# Substitutions in an antibody Fv against SWC7

The target was SWR1-complex protein 7 (SWC7) from Kluyveromyces lactis.

Target sequence: MSTQNDSIALLLLQITLYHQQELAHADSSLSLDELLVEPIVDNTVVEKFTSHSMVQIYAPELAPLNIRSIKGLISDLFTNTNIQEPKNLITLANHYYSERLNYLQEEKIPELIQQMKDEYRKLAE

Starting Fv, numbered sequentially along each chain: VH: EVQLVESGGGLVQPGGSLRLSCAASGFTFSSYSMNWVRQAPGKGLEWVSYISSSGDYIYYADSVKGRFTISRDNAKNSLSLQMNSLRDEDTAVYYCAREGGYSSGWLHYYYGMDVWGQGTTVTVSS VL: DIQMTQSPSSVSASVGDRVTITCRASQGIRSWLAWYQQKPGKAPKFLIYKASSLQSGVPSRFSGSGSGTDFTLTISSLQPEDFATYYCQQANSFPYTFGGGTKVEIK

This is the structural model for those sequences.
Amino acid sequence: MSTQNDSIALLLLQITLYHQQELAHADSSLSLDELLVEPIVDNTVVEKFTSHSMVQIYAPELAPLNIRSIKGLISDLFTNTNIQEPKNLITLANHYYSERLNYLQEEKIPELIQQMKDEYRKLAE
Amino acid sequence: EVQLVESGGGLVQPGGSLRLSCAASGFTFSSYSMNWVRQAPGKGLEWVSYISSSGDYIYYADSVKGRFTISRDNAKNSLSLQMNSLRDEDTAVYYCAREGGYSSGWLHYYYGMDVWGQGTTVTVSS
Amino acid sequence: DIQMTQSPSSVSASVGDRVTITCRASQGIRSWLAWYQQKPGKAPKFLIYKASSLQSGVPSRFSGSGSGTDFTLTISSLQPEDFATYYCQQANSFPYTFGGGTKVEIK
Repeated sequence: MSTQNDSIALLLLQITLYHQQELAHADSSLSLDELLVEPIVDNTVVEKFTSHSMVQIYAPELAPLNIRSIKGLISDLFTNTNIQEPKNLITLANHYYSERLNYLQEEKIPELIQQMKDEYRKLAE
Repeated sequence: EVQLVESGGGLVQPGGSLRLSCAASGFTFSSYSMNWVRQAPGKGLEWVSYISSSGDYIYYADSVKGRFTISRDNAKNSLSLQMNSLRDEDTAVYYCAREGGYSSGWLHYYYGMDVWGQGTTVTVSS
Repeated sequence: DIQMTQSPSSVSASVGDRVTITCRASQGIRSWLAWYQQKPGKAPKFLIYKASSLQSGVPSRFSGSGSGTDFTLTISSLQPEDFATYYCQQANSFPYTFGGGTKVEIK
């Protein structure tokens, strides 16, 4: 899975999680603990995700997805993400945040540093 | 200093319209949910409307649904309340109020309205 | 909608008195209750959040207690600046609702 997929997964999880918090805030009959495991995915989640600049720029193929497809993506994150903790929106988000942070620290930042060193050397010539 | 300043109140006939504004300063406006709360003369407080920090979550009191529209412009640090089809019972002082809260990890908690403006008066009278 | 019933509607008290104001929710609201103080011609002032937590800058003579449906605000030793109307407000769910207010007057 590419690092772009990890960032897009994190975005979808964050949008979905925030939506559950707002729903539970608005309606005392909704339990946030239950929504973290079985989130309500509606047009608000779909619109916020598909219109997001990260999706438009880095994953434009996801922009035309409908609610059924977005529900499918969330279901796939619950099913396919291998973590030791009980799965919920928070533990899944923590996983993808950690994967993104590790990529930045171990691979991307060293690569960018090397690219800057190479560009500087070219300019100094 | 944190400040909220309302404007746009006035005298209007039943069925008329007004647009209230609230200018925010001294804090990161885009990080806070906002409310409108009103108080009729000699009466208690009545919540009117809520809008989340992003503007994506909006709720209204039943008494104003379909007539009032809350909005915000985070680039201009302003909150607005468009009031249409005004009625005598809408006569009140209107306050804008900031929703207090904390974030912890991925979770956000809402605690009440920690900053209030001084209010703007709306009078609906024949 | 969650109705908030506040009592008494008014109280006459002297400086130094202990004043207790009650607020009852029609449904459980856990600890999502706030208290406000309002003086004539002024905006409400935030006193207490989450039923019992004092907002920064609020004197320690103010305290809140309760959970579920029954809540109290206590002023342990009333001061001249405490004569005001007090409102409770549930923040558990929309629509937000306020109690009817309790006016604390000088005897």

All structures and effects on binding were computed, not measured, and reflect a prediction model's judgement of the interface.

## Step 1: heavy Ser33Asn, light Phe94Tyr

Heavy Ser33 had no stable target contact, while light Phe94 rested against target His25 and Ala26. The pair of substitutions was predicted to be neutral and was not kept. Light Tyr94 preserved the ring's packing and heavy Asn33 only grazed target Tyr18, so neither appeared to add much.

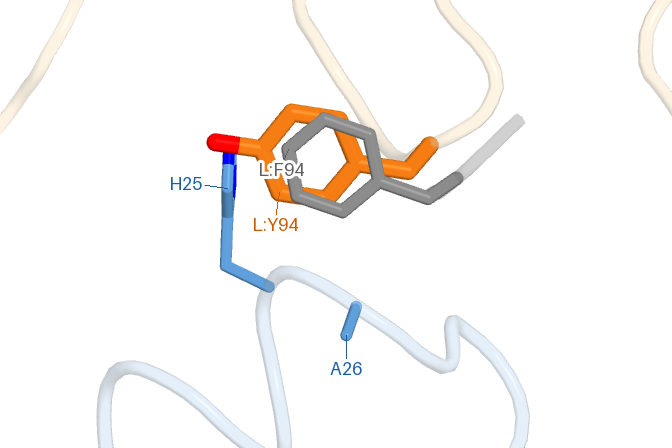
Light Phe94Tyr beside target His25 and Ala26, with the old side chain gray, the new one orange and target residues blue. Here and below, any dashes link polar atoms that lie close in one sampled model; the text counts only contacts that most of the models share.

## Step 2: heavy Tyr57Asn, Tyr59Met

In CDR-H2, heavy Tyr57 lay against target Tyr18, His19, Glu22 and Thr44 and hydrogen-bonded to His19. Heavy Tyr59 touched target Ala26. The variant was expected to be a much weaker binder than the starting design and was dropped. It could not be placed reliably on the target. Losing the broad aromatic contact of heavy Tyr57 was a plausible cause, although neither substitution was tested alone.

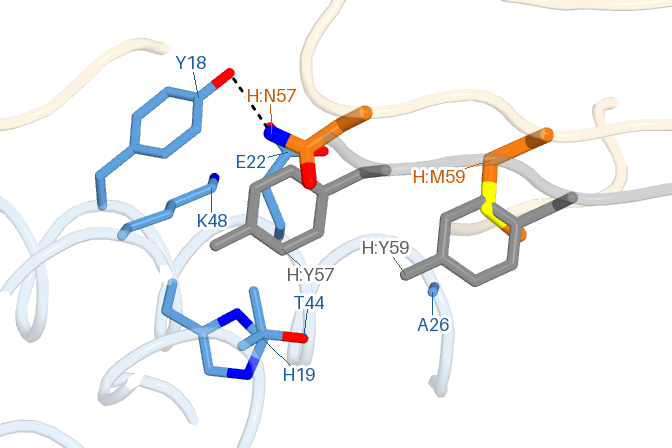
Heavy Tyr57Asn and Tyr59Met with target Tyr18, His19, Glu22, Ala26, Thr44 and Lys48.

## Step 3: heavy Gly101Tyr

Heavy Gly101, in CDR-H3, made no lasting contact with the target. Predicted binding was about the same with tyrosine, and the starting design remained the running best. The added ring found no partner on the target, which probably explained its lack of effect.

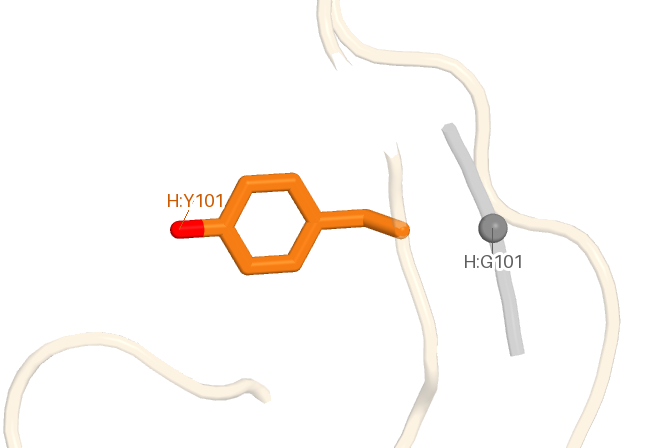
Heavy Gly101Tyr, with no target residue near enough to draw.

## Step 4: heavy Tyr102Ser

Neighbouring heavy Tyr102 also lacked a consistent target contact. Serine was predicted to be beneficial, and this design became the running best. It did not engage the target either, so the contacts left the gain unexplained. A smaller residue may have suited the loop's conformation.

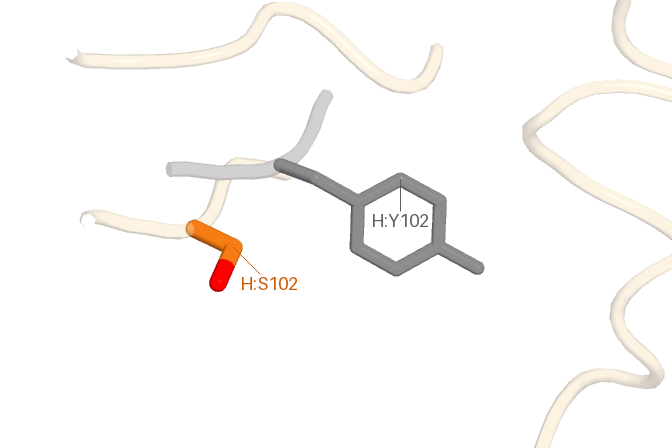
Heavy Tyr102Ser, with no target residue within drawing range.

## Step 5: heavy Gly101Thr, light Phe94Tyr

Heavy Gly101 still had no regular partner. Light Phe94 packed against target His25 and Ala26, with a backbone-to-backbone hydrogen bond to His25. The prediction was neutral, leaving the running best unchanged. Heavy Thr101 gained no stable contact, and light Tyr94 merely repeated those of phenylalanine.

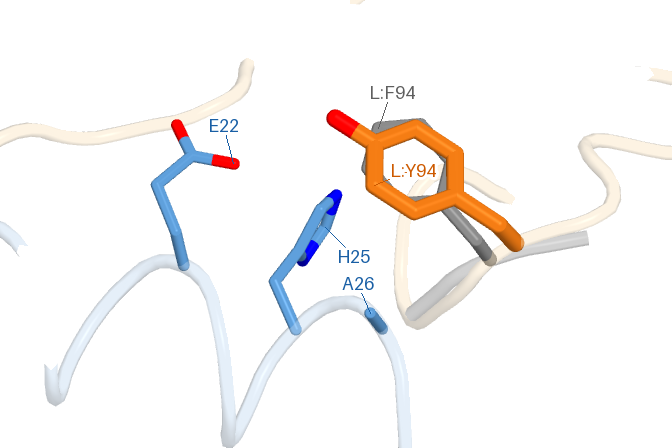
Light Phe94Tyr with target Glu22, His25 and Ala26.

## Step 6: light Ser93Arg, Phe94Tyr

In CDR-L3, light Ser93 brushed target His25 and Ser28, next to light Phe94 on target His25 and Ala26. The pair was predicted to be probably deleterious and was set aside. Light Arg93 packed against target Ser28 and hydrogen-bonded to the target Ala24 backbone, while light Tyr94 kept the existing contacts. Heavy Tyr50 lost its hydrogen bond to target Glu22, but these mixed changes gave no clear cause.

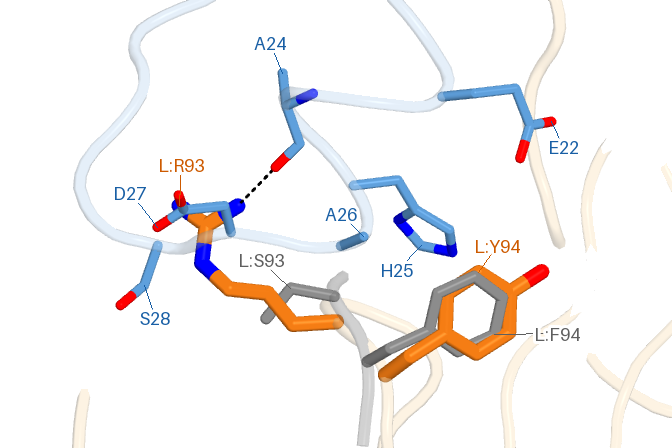
Light Ser93Arg and Phe94Tyr with target Glu22 and Ala24 through Ser28.

## Step 7: heavy Ser52Asn, His108Gln, Tyr110Trp

Heavy Ser52 had no stable contact, and the heavy His108 backbone hydrogen-bonded to target Gln21. Heavy Tyr110 touched target His25 and hydrogen-bonded to target Glu22. Expected to be a stronger binder, the variant became the running best.

Heavy Trp110 spread across target Gln21, Glu22 and His25. Heavy Asn52 hydrogen-bonded to target Tyr18, and heavy Gln108 packed against that tyrosine while keeping its backbone bond. The larger indole plausibly covered the helix better, though this step could not apportion the credit.

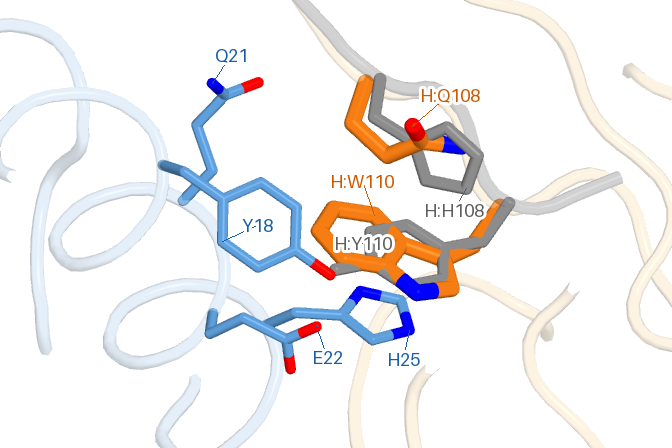
Heavy Tyr110Trp and His108Gln with target Tyr18, Gln21, Glu22 and His25.

## Step 8: heavy Glu99Asp, Ser103Val

Neither heavy Glu99 nor Ser103 consistently touched the target. Replacing them made little predicted difference, so both were retained. The new side chains likewise stayed out of the interface.

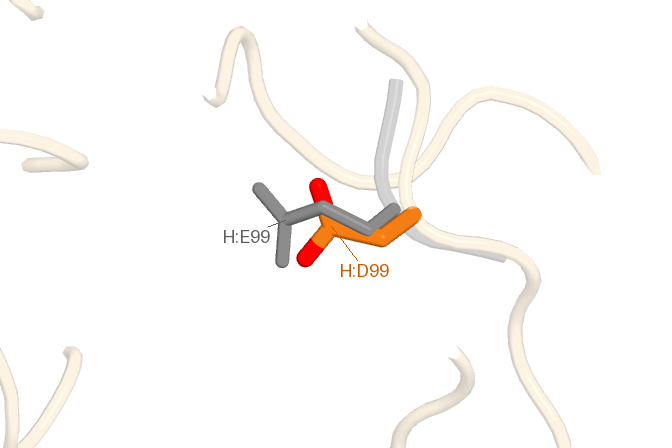
Heavy Glu99Asp, with no target residue close enough to show.

## Step 9: heavy Ser54Asp, light Ser93Arg, Phe94Tyr

Heavy Ser54 had no regular partner, while light Ser93 skimmed target His25 and Ser28 and light Phe94 held target His25 and Ala26. This combination was predicted to be neutral and was not adopted.

Heavy Asp54 formed a salt bridge with target Lys48, and light Tyr94 hydrogen-bonded to target Glu22. Light Arg93 packed against target His25 and Ser28 and bonded to the Ala24 backbone. Losses elsewhere may have offset these gains, including the packing of heavy Trp106 against target Leu17.

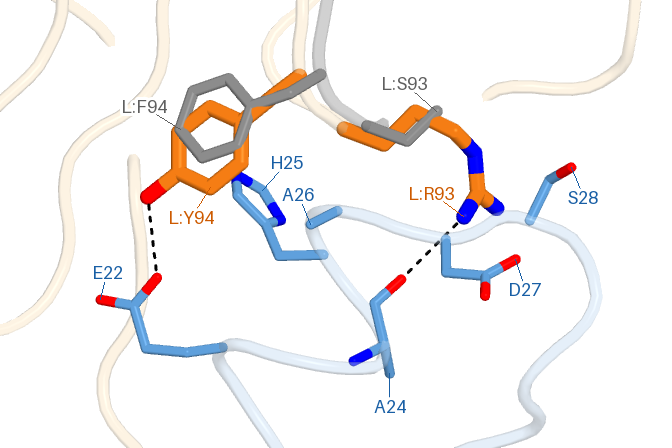
Light Ser93Arg and Phe94Tyr beside target Glu22 and Ala24 through Ser28.

## Step 10: light Ala91Ser, Ser93Arg, Phe94Tyr

Light Ala91 only just reached target His25, and light Ser93 and Phe94 sat as before along target His25, Ala26 and Ser28. The result was expected to be a weaker binder and was discarded.

The light Ser91 backbone hydrogen-bonded to target His25, and light Arg93 lay against target Ala26 and Ser28. Target Glu22 gained hydrogen bonds from light Tyr94 and heavy Tyr59, but lost its bond to heavy Tyr50 and its packing with heavy Trp110. That rearrangement may have cost more than the new bonds supplied.

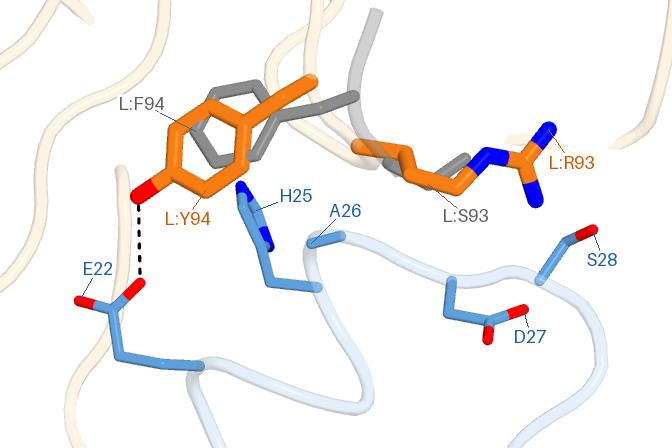
Light Ser93Arg and Phe94Tyr with target Glu22 and His25 through Ser28.

## Step 11: heavy Trp110Tyr

Heavy Trp110, which covered target Gln21, Glu22 and His25, was returned to tyrosine. The reversal was predicted to be strongly deleterious, so tryptophan stayed. Tyrosine recovered its hydrogen bond to target Glu22 but packed only against His25. This isolated substitution suggested that broad coverage of the helix mattered more than that bond.

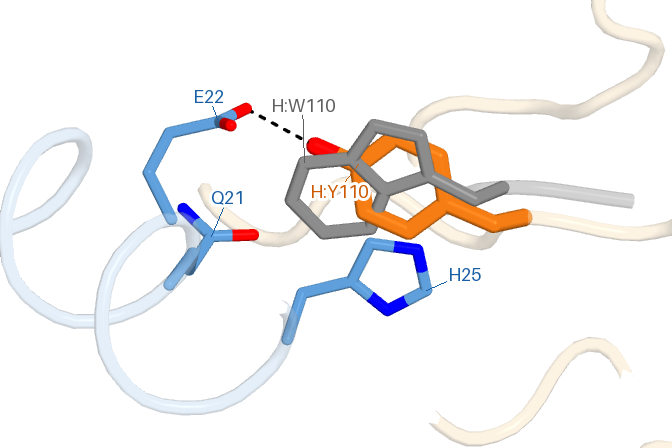
Heavy Trp110Tyr with target Gln21, Glu22 and His25.

## Step 12: heavy Ser104Thr, Gln108His, light Ser93Arg, Phe94Tyr

Heavy Ser104 lacked a stable contact, and heavy Gln108 engaged target Tyr18 and Gln21. Light Ser93 and Phe94 bordered target His25, Ala26 and Ser28. No appreciable change in binding was expected, and the running best stood.

Heavy His108 matched glutamine's contacts, and heavy Thr104 added none. Light Arg93 packed against target His25 and Ser28, and light Tyr94 bonded to target Glu22. Lost hydrogen bonds from heavy Tyr50 and Asn52 perhaps helped cancel these gains.

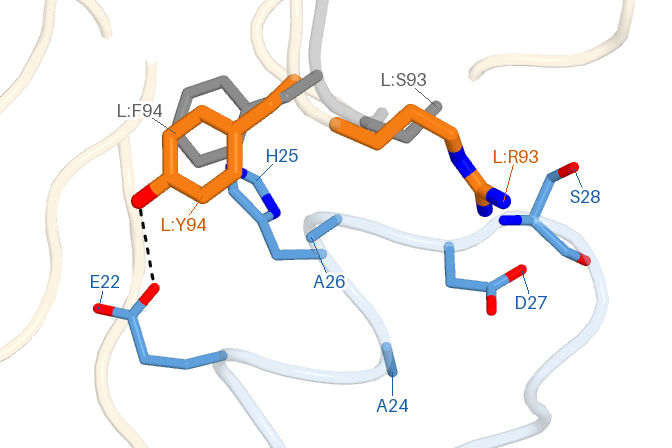
Light Ser93Arg and Phe94Tyr near target Glu22 and Ala24 through Ser28.

## Step 13: heavy Ser54Asp, Gly55Ser, Gln108His, light Ser93Arg, Phe94Tyr

Heavy Ser54 and Gly55 had no persistent contacts, and heavy Gln108 met target Tyr18 and Gln21. Light Ser93 and Phe94 again lay by target His25, Ala26 and Ser28. Together the substitutions were predicted to be beneficial, and all five entered the running best.

Heavy Asp54 paired with the positive charge of target Lys48, and heavy His108 kept glutamine's contacts. Light Arg93 rested on target His25 and Ser28, and light Tyr94 hydrogen-bonded to target Glu22. Heavy Tyr50, Asn52 and Trp106 each lost a hydrogen bond. Only heavy His108 and the non-contacting heavy Ser55 distinguished this design from step 9, so the gain seemed to depend on the combination, possibly through loop shape.

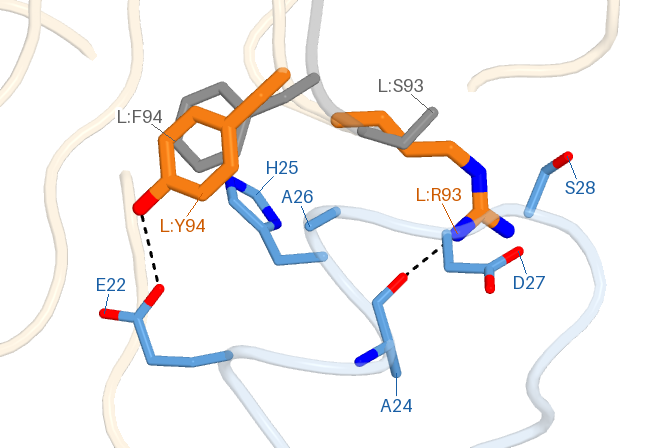
Light Ser93Arg and Phe94Tyr alongside target Glu22 and Ala24 through Ser28.

## Step 14: light Tyr94Asn

Light Tyr94 packed against target His25 and Ala26 and hydrogen-bonded to Glu22 and the His25 backbone. With asparagine, the design was expected to be a far weaker binder and was rejected. Only the backbone bond survived at this position, suggesting that a short amide could not replace the packing that either aromatic ring had provided.

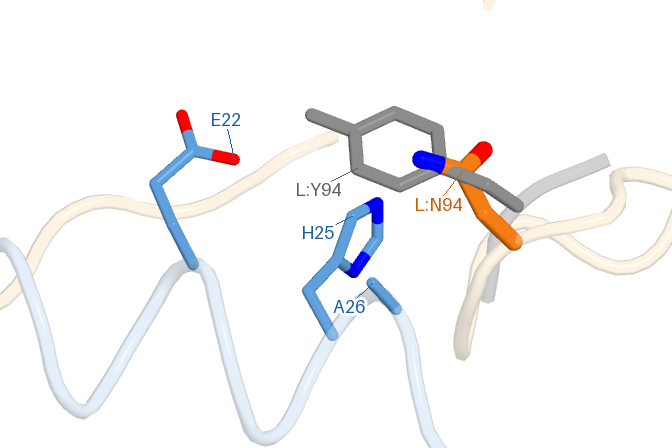
Light Tyr94Asn with target Glu22, His25 and Ala26.

## The final design and what the predictions favored

The step 13 design was the best overall and was expected to be a much stronger binder than the start. It carried heavy Ser52Asn, Ser54Asp, Gly55Ser, Tyr102Ser and Tyr110Trp, with light Ser93Arg and Phe94Tyr.

Final sequence: VH: EVQLVESGGGLVQPGGSLRLSCAASGFTFSSYSMNWVRQAPGKGLEWVSYINSDSDYIYYADSVKGRFTISRDNAKNSLSLQMNSLRDEDTAVYYCAREGGSSSGWLHYWYGMDVWGQGTTVTVSS VL: DIQMTQSPSSVSASVGDRVTITCRASQGIRSWLAWYQQKPGKAPKFLIYKASSLQSGVPSRFSGSGSGTDFTLTISSLQPEDFATYYCQQANRYPYTFGGGTKVEIK

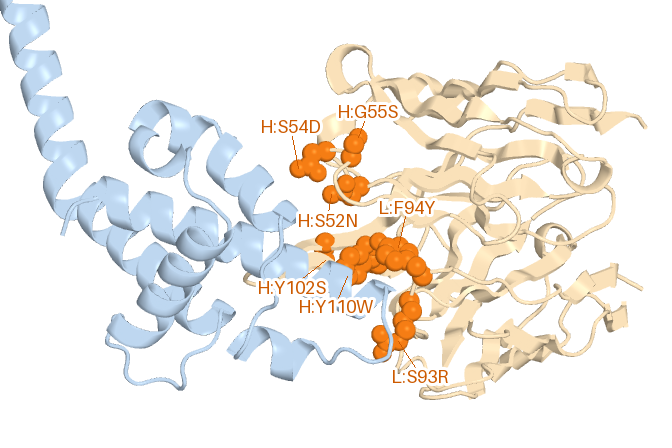
The final complex, with the target pale blue, the binder pale orange and side chains that differ from the start as orange spheres.

The predictions favored aromatic coverage of the target helix from Tyr18 to Ala26, most clearly tryptophan at heavy 110 and a ring at light 94, along with heavy Tyr57 and Tyr59. Heavy Trp106, never varied, made the widest contact, spanning target Leu10, Gln14, Leu17, Ile90, Ala93, Asn94 and Tyr97, with heavy Leu107 beside it.

Acidic side chains at heavy 54 and 56 complemented target Lys48, though heavy Asp54 and light Arg93 were favored only within one combination. Heavy 108 bonded to target Gln21 through its backbone and accepted histidine or glutamine.

The predictions argued against shrinking the contacting aromatics or trading their packing for hydrogen bonds. Adding bulk at CDR-H3 positions that did not reach the target brought no predicted benefit.